# Minibinder substitutions at a helical site on acid phosphatase

The target was an acid phosphatase, an enzyme that hydrolyses phosphate esters at low pH. The site was a mostly helical surface where hydrophobic side chains lay among charged ones.

Target sequence: MTGKPLAMLGAILLIVSLGTHAAQPPVQPYLAPQALDLAAFLPPPPLAGSSEDRQDLETVLLVQGQRTPQQVAQAKRDDHLSDAVFPFAGEIFGPQFTLDRHPLTAQFFRRTLKDLVQTLMPTKAHFARPRPYELSAEVKPVLAPPMGESYPSGHTMDAYLSAILLARMVPEKRDELFARAAAAGQSRVVAGVHYPTDLEGGRISAVALAVELLHNPEALDDFNRARRELRATLALD

Starting minibinder, 78 residues: MFEIFSSDEKDILEALEELVKTIEEKLKKSGNKKSKRIFKKLEKLKELLELAEYTGVSPGFIKKIYKRLAEILKELEE

The predicted pose of the binder on its target:
């Protein structure tokens, strides 16, 4: 059995889990499947066996040798995808930033996650980059094997997408949000499940997706509703 | 954060932003249907450039931006 059918099934199961816990209609993406050809947009990952590819692996192994128990614990917390915007920004926005108080924000980010997965999975399959632990037995990941191929990093893409969109809602917290996204991305290297260049691909992917979402009328309407909801909680307007 | 870019990458990005602004100004003086379509493509390109400051770029990403700008310039000449 190839890994591609299993990776697609796993992504589908995750999406279904996210969509079922509020007795809501199925969550739909905002964009048509062909609205963003991410594989055509991204630079390719390092060529297999190249000096850049070897440097990527060397960085993973260096980080592995230096990681602390605190960094490992953070990497495990950062592995969360279901309603991840809330733990992502919880310390930045404070204890009132919760799912139950922010249904419009929650629904908006559930839909953007559908857009993310829709463009990401074919892109991972296109580049077909093996994970660090698949390339070298010296890599000791601290997470269960993630779904899909290595390039680009989906958790990094989600973290940077969240930072971009939240910083557009709350520019007062921009620096903290992007620092948080950088930390979430680095958690993937700490965990041994991604290369540094996968993170760069994830950041670029988040920019591309954010631009398409903010130019989609339905997504922009929901973005603005979420923005008003969040700014009211923070007493900023 | 500027810490994401090297000095050379910042210079290239700034030059691209300047060029995009120049093209935008020329398009505002034109009002035809072709100009409106090109203006929309340029708005998306501007947002890509603005967001790159915060997310980082690679030489490969810069080349993709430059290629898209060149396509816009070619369309303007048609």
């Amino acid at each position: 059995m190839t890994g591609k059918p299993l990776a697609m099934l796993g992504a589908i199961l995750l999406i279904v889990s996210l969509g079922t816990h509020a007795a809501q209609p199925p969550v739909q993406p905002y964009l048509a499947p062909q609205a963003l050809d991410l594989a055509a947009f991204l630079p390719p990952p390092p060529l297999a066996g190249s000096s850049e590819d070897r440097q990527d692996l060397e960085t993973v192994l260096l980080v592995q040798g230096q990681r602390t128990p605190q960094q490992v614990a953070q990497a495990k917390r950062d592995d969360h995808l279901s309603d991840a915007v809330f733990p992502f920004a919880g310390e930045i926005f404070g204890p009132q930033f919760t799912l139950d108080r922010h249904p419009l924000t929650a629904q908006f980010f559930r839909r953007t996650l559908k857009d993310l997965v829709q463009t990401l999975m074919p892109t991972k399959a296109h580049f077909a980059r093996p994970r660090p632990y698949e390339l070298s037995a010296e890599v000791k990941p601290v997470l269960a094997p993630p779904m899909g191929e290595s390039y680009p990093s989906g958790h990094t893409m989600d973290a940077y997408l969240s930072a971009i969109l939240l910083a557009r809602m709350v520019p007062e917290k921009r620096d903290e949000l992007f620092a948080r996204a950088a930390a979430a991305g680095q958690s993937r290297v700490v965990a041994g499940v991604h290369y540094p260049t996968d993170l760069e691909g994830g950041r670029i992917s988040a920019v591309a997706l954010a631009v398409e979402l903010l130019h989609n009328p339905e997504a922009l309407d929901d973005f603005n509703r979420a923005r008003r909801e969040l700014r009211a909680t923070l007493a900023l307007d | 954060m500027f810490e994401i870019f090297s000095s050379d990458e910042k210079d290239i990005l700034e030059a691209l932003e300047e060029l995009v602004k120049t093209i935008e100004e020329k398009l505002k003086k034109s009002g035809n249907k072709k100009s409106k379509r090109i203006f929309k493509k340029l708005e998306k390109l501007k947002e890509l450039l603005e967001l790159a400051e915060y997310t980082g770029v690679s030489p490969g990403f810069i080349k993709k931006i430059y290629k898209r700008l060149a396509e816009i310039l070619k369309e303007l000449e048609e």

Each round modified the baseline, meaning the best design up to that point. All structures and binding effects were computed estimates that would need confirming by experiment.

## 1. V57T

Binder V57 sat in the loop between helices 2 and 3. Its contacts were unknown, because the starting design could not be placed reliably on the target. With V57T installed, the design was predicted to be an equivalent binder. Exchanging a methyl group for a hydroxyl left the placement unresolved, and the baseline stood.

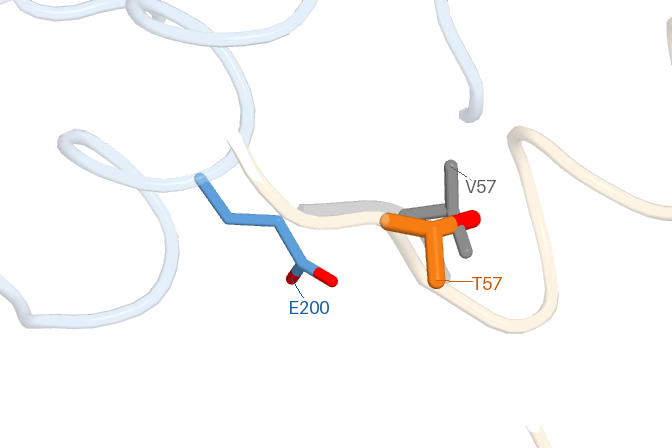
V57T is shown with target E200, with the old side chain in gray, the new one in orange and the target in blue. These views use one predicted model apiece and draw its polar contacts as dashes; a bond that most other predictions lack is treated as absent in the text.

## 2. K44Q

Binder K44, in helix 2, likewise had no identifiable partners. K44Q registered as a downgrade to predicted binding and was dropped. Losing the positive charge may have mattered, but there was still no dependable binding mode to explain the result.

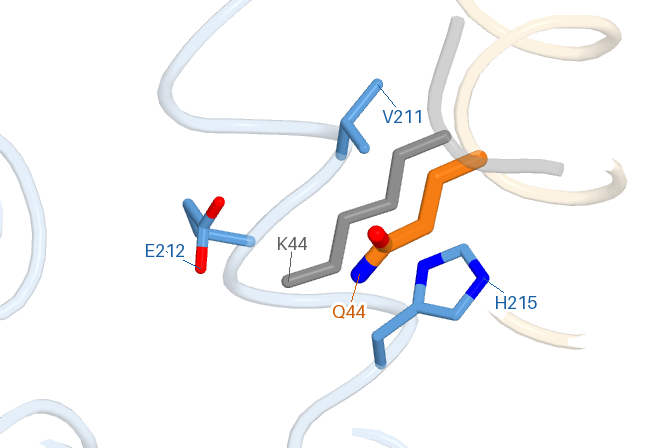
K44Q is shown with target V211, E212 and H215.

## 3. S58G

Binder S58 was another loop residue whose contacts were undefined. Introducing S58G was predicted to raise binding, and the variant became the baseline. The binder now adopted a defined position, with a backbone hydrogen bond from G58 to target E200. Glycine allows backbone angles that serine disfavors, which may have let the loop settle against the target.

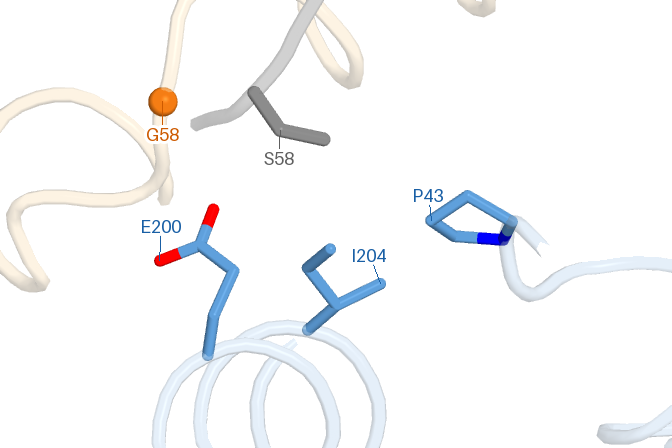
S58G is shown with target P43, E200 and I204.

## 4. K44D

In the new baseline, binder K44 lay against target V211 and H215 and formed a salt bridge with E212. With K44D, the design was predicted to be a far inferior binder, and it lost its defined position. Aspartate would put a short, negative side chain near the target's glutamate. Together with K44Q, this suggested that lysine's charge and reach were both useful.

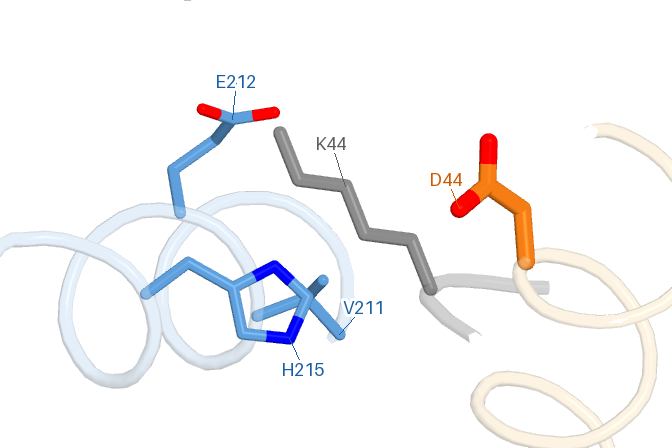
K44D is shown with target V211, E212 and H215.

## 5. F61M

Binder F61, in helix 3, rested on a hydrophobic patch of target F41, I204 and V207. F61M amounted to a large downgrade in computed binding, and the docking became uncertain. Methionine is also hydrophobic, but its flexible chain probably could not replace the broad, rigid face of the ring.

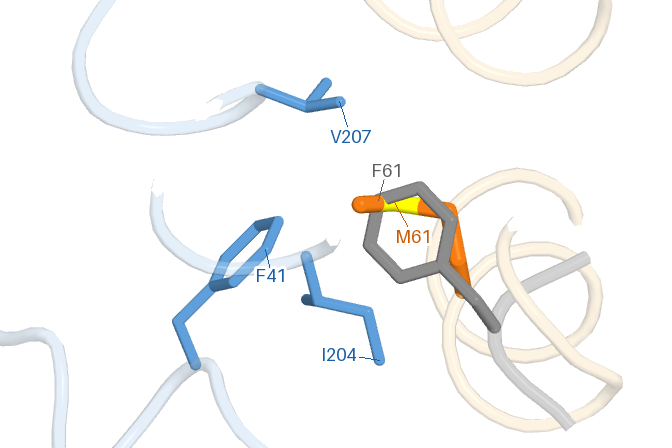
F61M is shown with target F41, I204 and V207.

## 6. R68F

Farther along helix 3, binder R68 leaned on target F41. Introducing R68F was predicted to lower binding sharply, and no reliable arrangement of the complex remained. Although two phenyl rings can pair well, this position seemed to prefer a flexible chain with a charged tip that could stay in water.

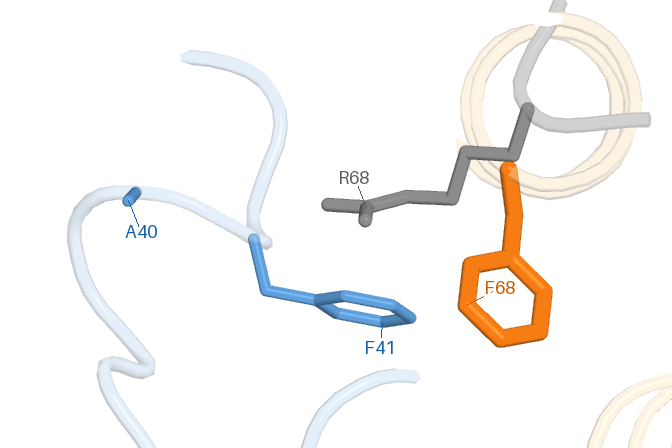
R68F is shown with target A40 and F41.

## 7. T55W+F61L

Binder T55, in helix 2, touched target Y160, I164, F178 and V207 and made a backbone hydrogen bond to R203. Binder F61 covered target F41, I204 and V207. With T55W+F61L installed, the design was expected to be a much poorer binder, and it could no longer be placed with confidence. Tryptophan may have crowded its surroundings, or leucine may have underfilled the phenylalanine's space, but this round could not separate the two.

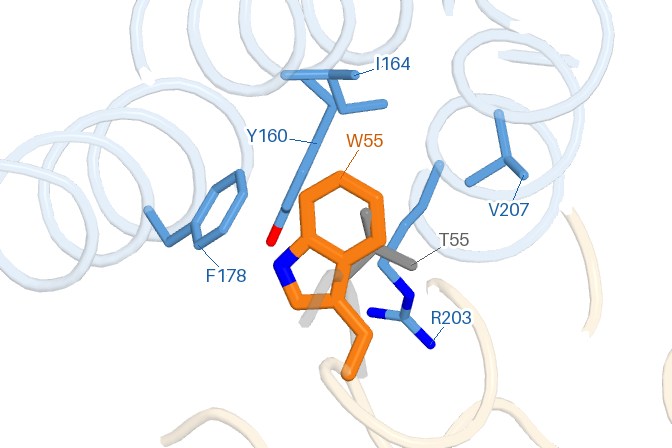
T55W is shown with target Y160, I164, F178, R203 and V207.

## 8. E43S+L48M

Both substitutions fell in binder helix 2, where E43 had no persistent target contact and L48 met target F41, V207 and V211. E43S+L48M was a large upgrade to predicted binding, and both joined S58G in the baseline.

M48 kept leucine's partners and added target A208, while S43 only grazed target H215. Binder K44 also gained close packing against target E212. Methionine's longer, pliable chain may have fitted the surface better, and removing E43 may have eased repulsion from target E212. Neither substitution was tested alone, so neither could take the credit.

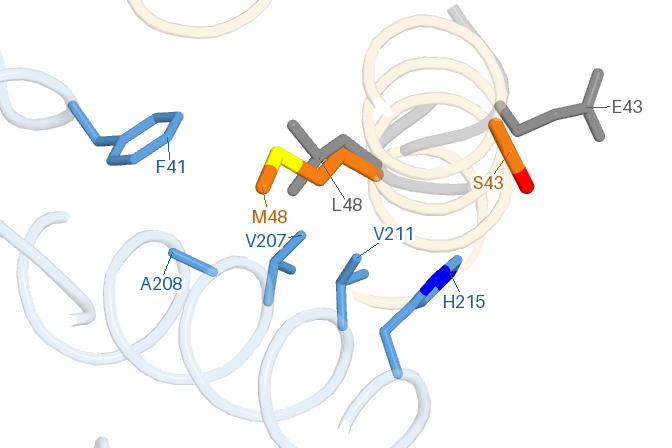
E43S+L48M is shown with target F41, V207, A208, V211 and H215.

## 9. R68K

Binder R68 still had target F41 as its partner. Introducing R68K raised the modelled binding, and the substitution was carried forward. K68 contacted target A40 as well as F41. Unlike the earlier phenylalanine, lysine preserved both charge and flexibility, and its smaller tip perhaps fitted more closely than arginine's flat guanidinium group.

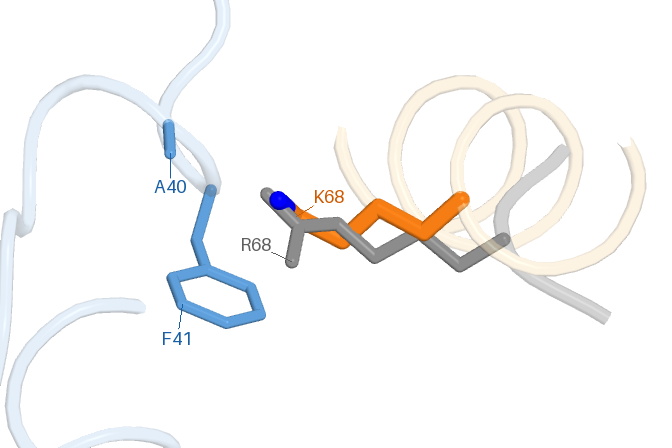
R68K is shown with target A40 and F41.

## 10. L51W+K68F

Binder L51, in helix 2, sat against target I164 and V207, and binder K68 against target A40 and F41. With L51W+K68F, the design was predicted to be a far inferior binder.

W51 added target R168 and F178 to its partners, and binder K64 gained a hydrogen bond to the target A40 backbone. However, F68 made no lasting contact, and binder K44, E47 and T55 lost their packing against target E212, V211 and I164, respectively. Round 6 made F68 a likely contributor, though the bulky tryptophan may also have shifted helix 2.

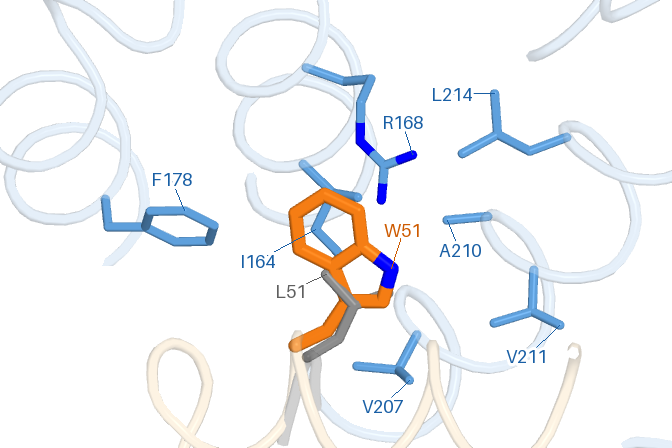
L51W is shown with target residues including I164, R168, F178 and V207.

## 11. F61L+E75D

In binder helix 3, F61 engaged target F41, I204 and V207, whereas E75 had no consistent partner. F61L+E75D came out as a large downgrade to predicted binding.

L61 reached the same residues, but binder E47 and I65 lost packing against target H215 and F41, respectively, and the backbone hydrogen bond from binder T55 to target R203 disappeared. Given the earlier results at position 61, losing the ring was the likelier cause, although an effect of E75D could not be excluded.

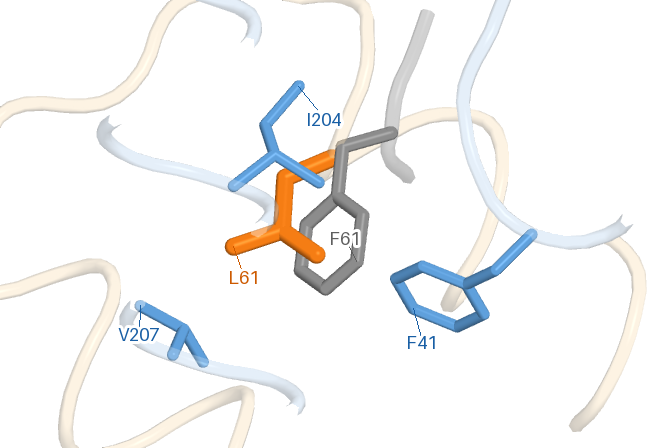
F61L is shown with target F41, I204 and V207.

## 12. V57I

In the binder's loop, V57 nestled against target R203 and I204. Introducing V57I was predicted to lower binding. I57 additionally reached target V207, but binder F61 lost that same residue and binder K68 lost target A40. The extra carbon may have intruded on F61's space and nudged helix 3.

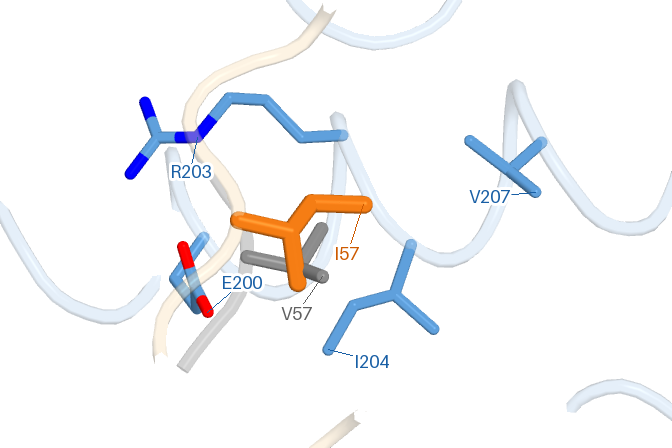
V57I is shown with target E200, R203, I204 and V207.

## 13. T55A

Binder T55 contacted target Y160, I164, F178 and V207, and its backbone bonded to R203. With T55A installed, the design was modelled as an equivalent binder, so the baseline kept threonine. A55 retained only target Y160. The contacts did not explain why so much could be lost at no clear cost.

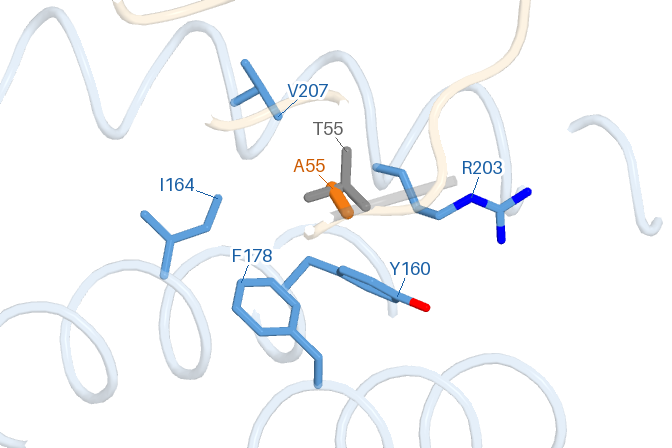
T55A is shown with target Y160, I164, F178, R203 and V207.

## 14. Y54E

Binder Y54, in helix 2, lay across target R174 and F178. Y54E was a neutral substitution for predicted binding and was not adopted. E54 kept target F178 but lost R174 despite their opposite charges, and binder T55 lost its backbone hydrogen bond to target R203. The aromatic ring therefore appeared dispensable here.

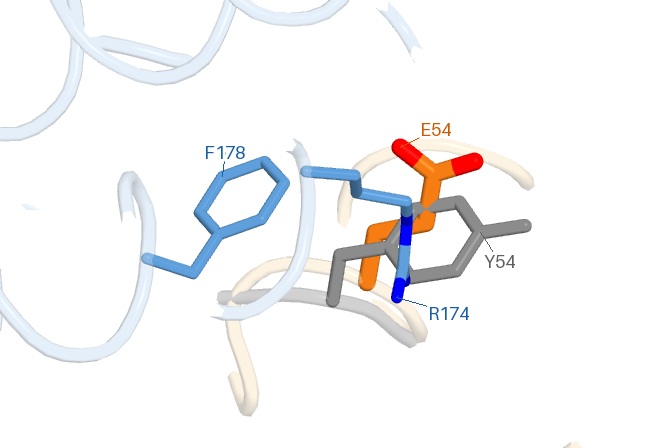
Y54E is shown with target R174 and F178.

## 15. L51W

Binder L51, which touched target I164 and V207, was now replaced on its own. Introducing L51W lowered the computed binding. W51 kept both partners and added target A167, R168 and F178, but binder F61 lost target V207 and binder K68 lost target A40. As with V57I, a larger side chain seemed to gain local contacts at the expense of helix 3.

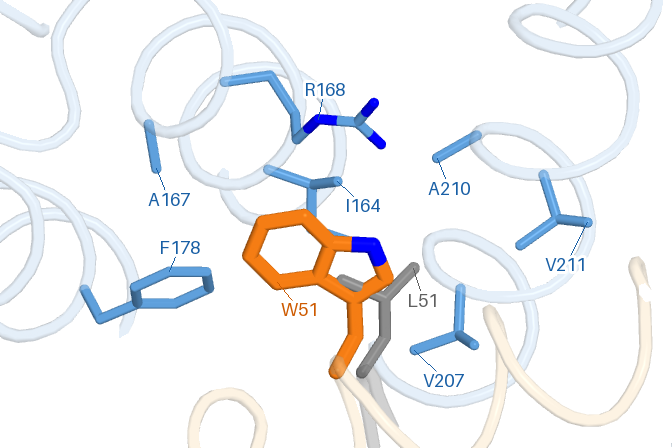
L51W is shown with target residues including I164, A167, R168, F178 and V207.

## The final design and the target's preferences

The best design was the baseline from round 9, carrying E43S+L48M+S58G+R68K. It was predicted to bind far better than the start, with a confidently modelled interface.

Final sequence: MFEIFSSDEKDILEALEELVKTIEEKLKKSGNKKSKRIFKKLSKLKEMLELAEYTGVGPGFIKKIYKKLAEILKELEE

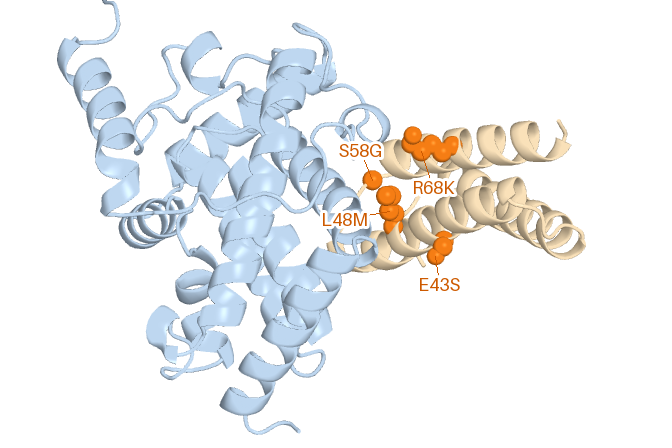
The final complex is shown with the target in pale blue, the binder in pale orange and side chains that differ from the start as orange spheres.

The predictions favored a close hydrophobic fit over target F41, I204, V207, A208 and V211. Binder M48 and F61 covered this patch, supported by L51, V57 and I65. Phenylalanine was preferred at position 61, while the evidence for M48 came only in combination with S43.

Around that core, the predictions favored lysine at binder position 44 to pair with target E212, lysine at 68 beside target A40 and F41, and glycine at 58, whose backbone bonded to target E200. Binder E47 hydrogen-bonded to target H215 and binder K64 touched target F41, but neither was varied. Binder positions 54 and 55 were more forgiving, tolerating glutamate and alanine, respectively.

The changes to avoid in the binder, by these predictions, were removing or reversing the charge at 44, replacing the ring at 61, putting phenylalanine at 68, and adding bulk at 51 or 57, where new contacts came with losses along helix 3.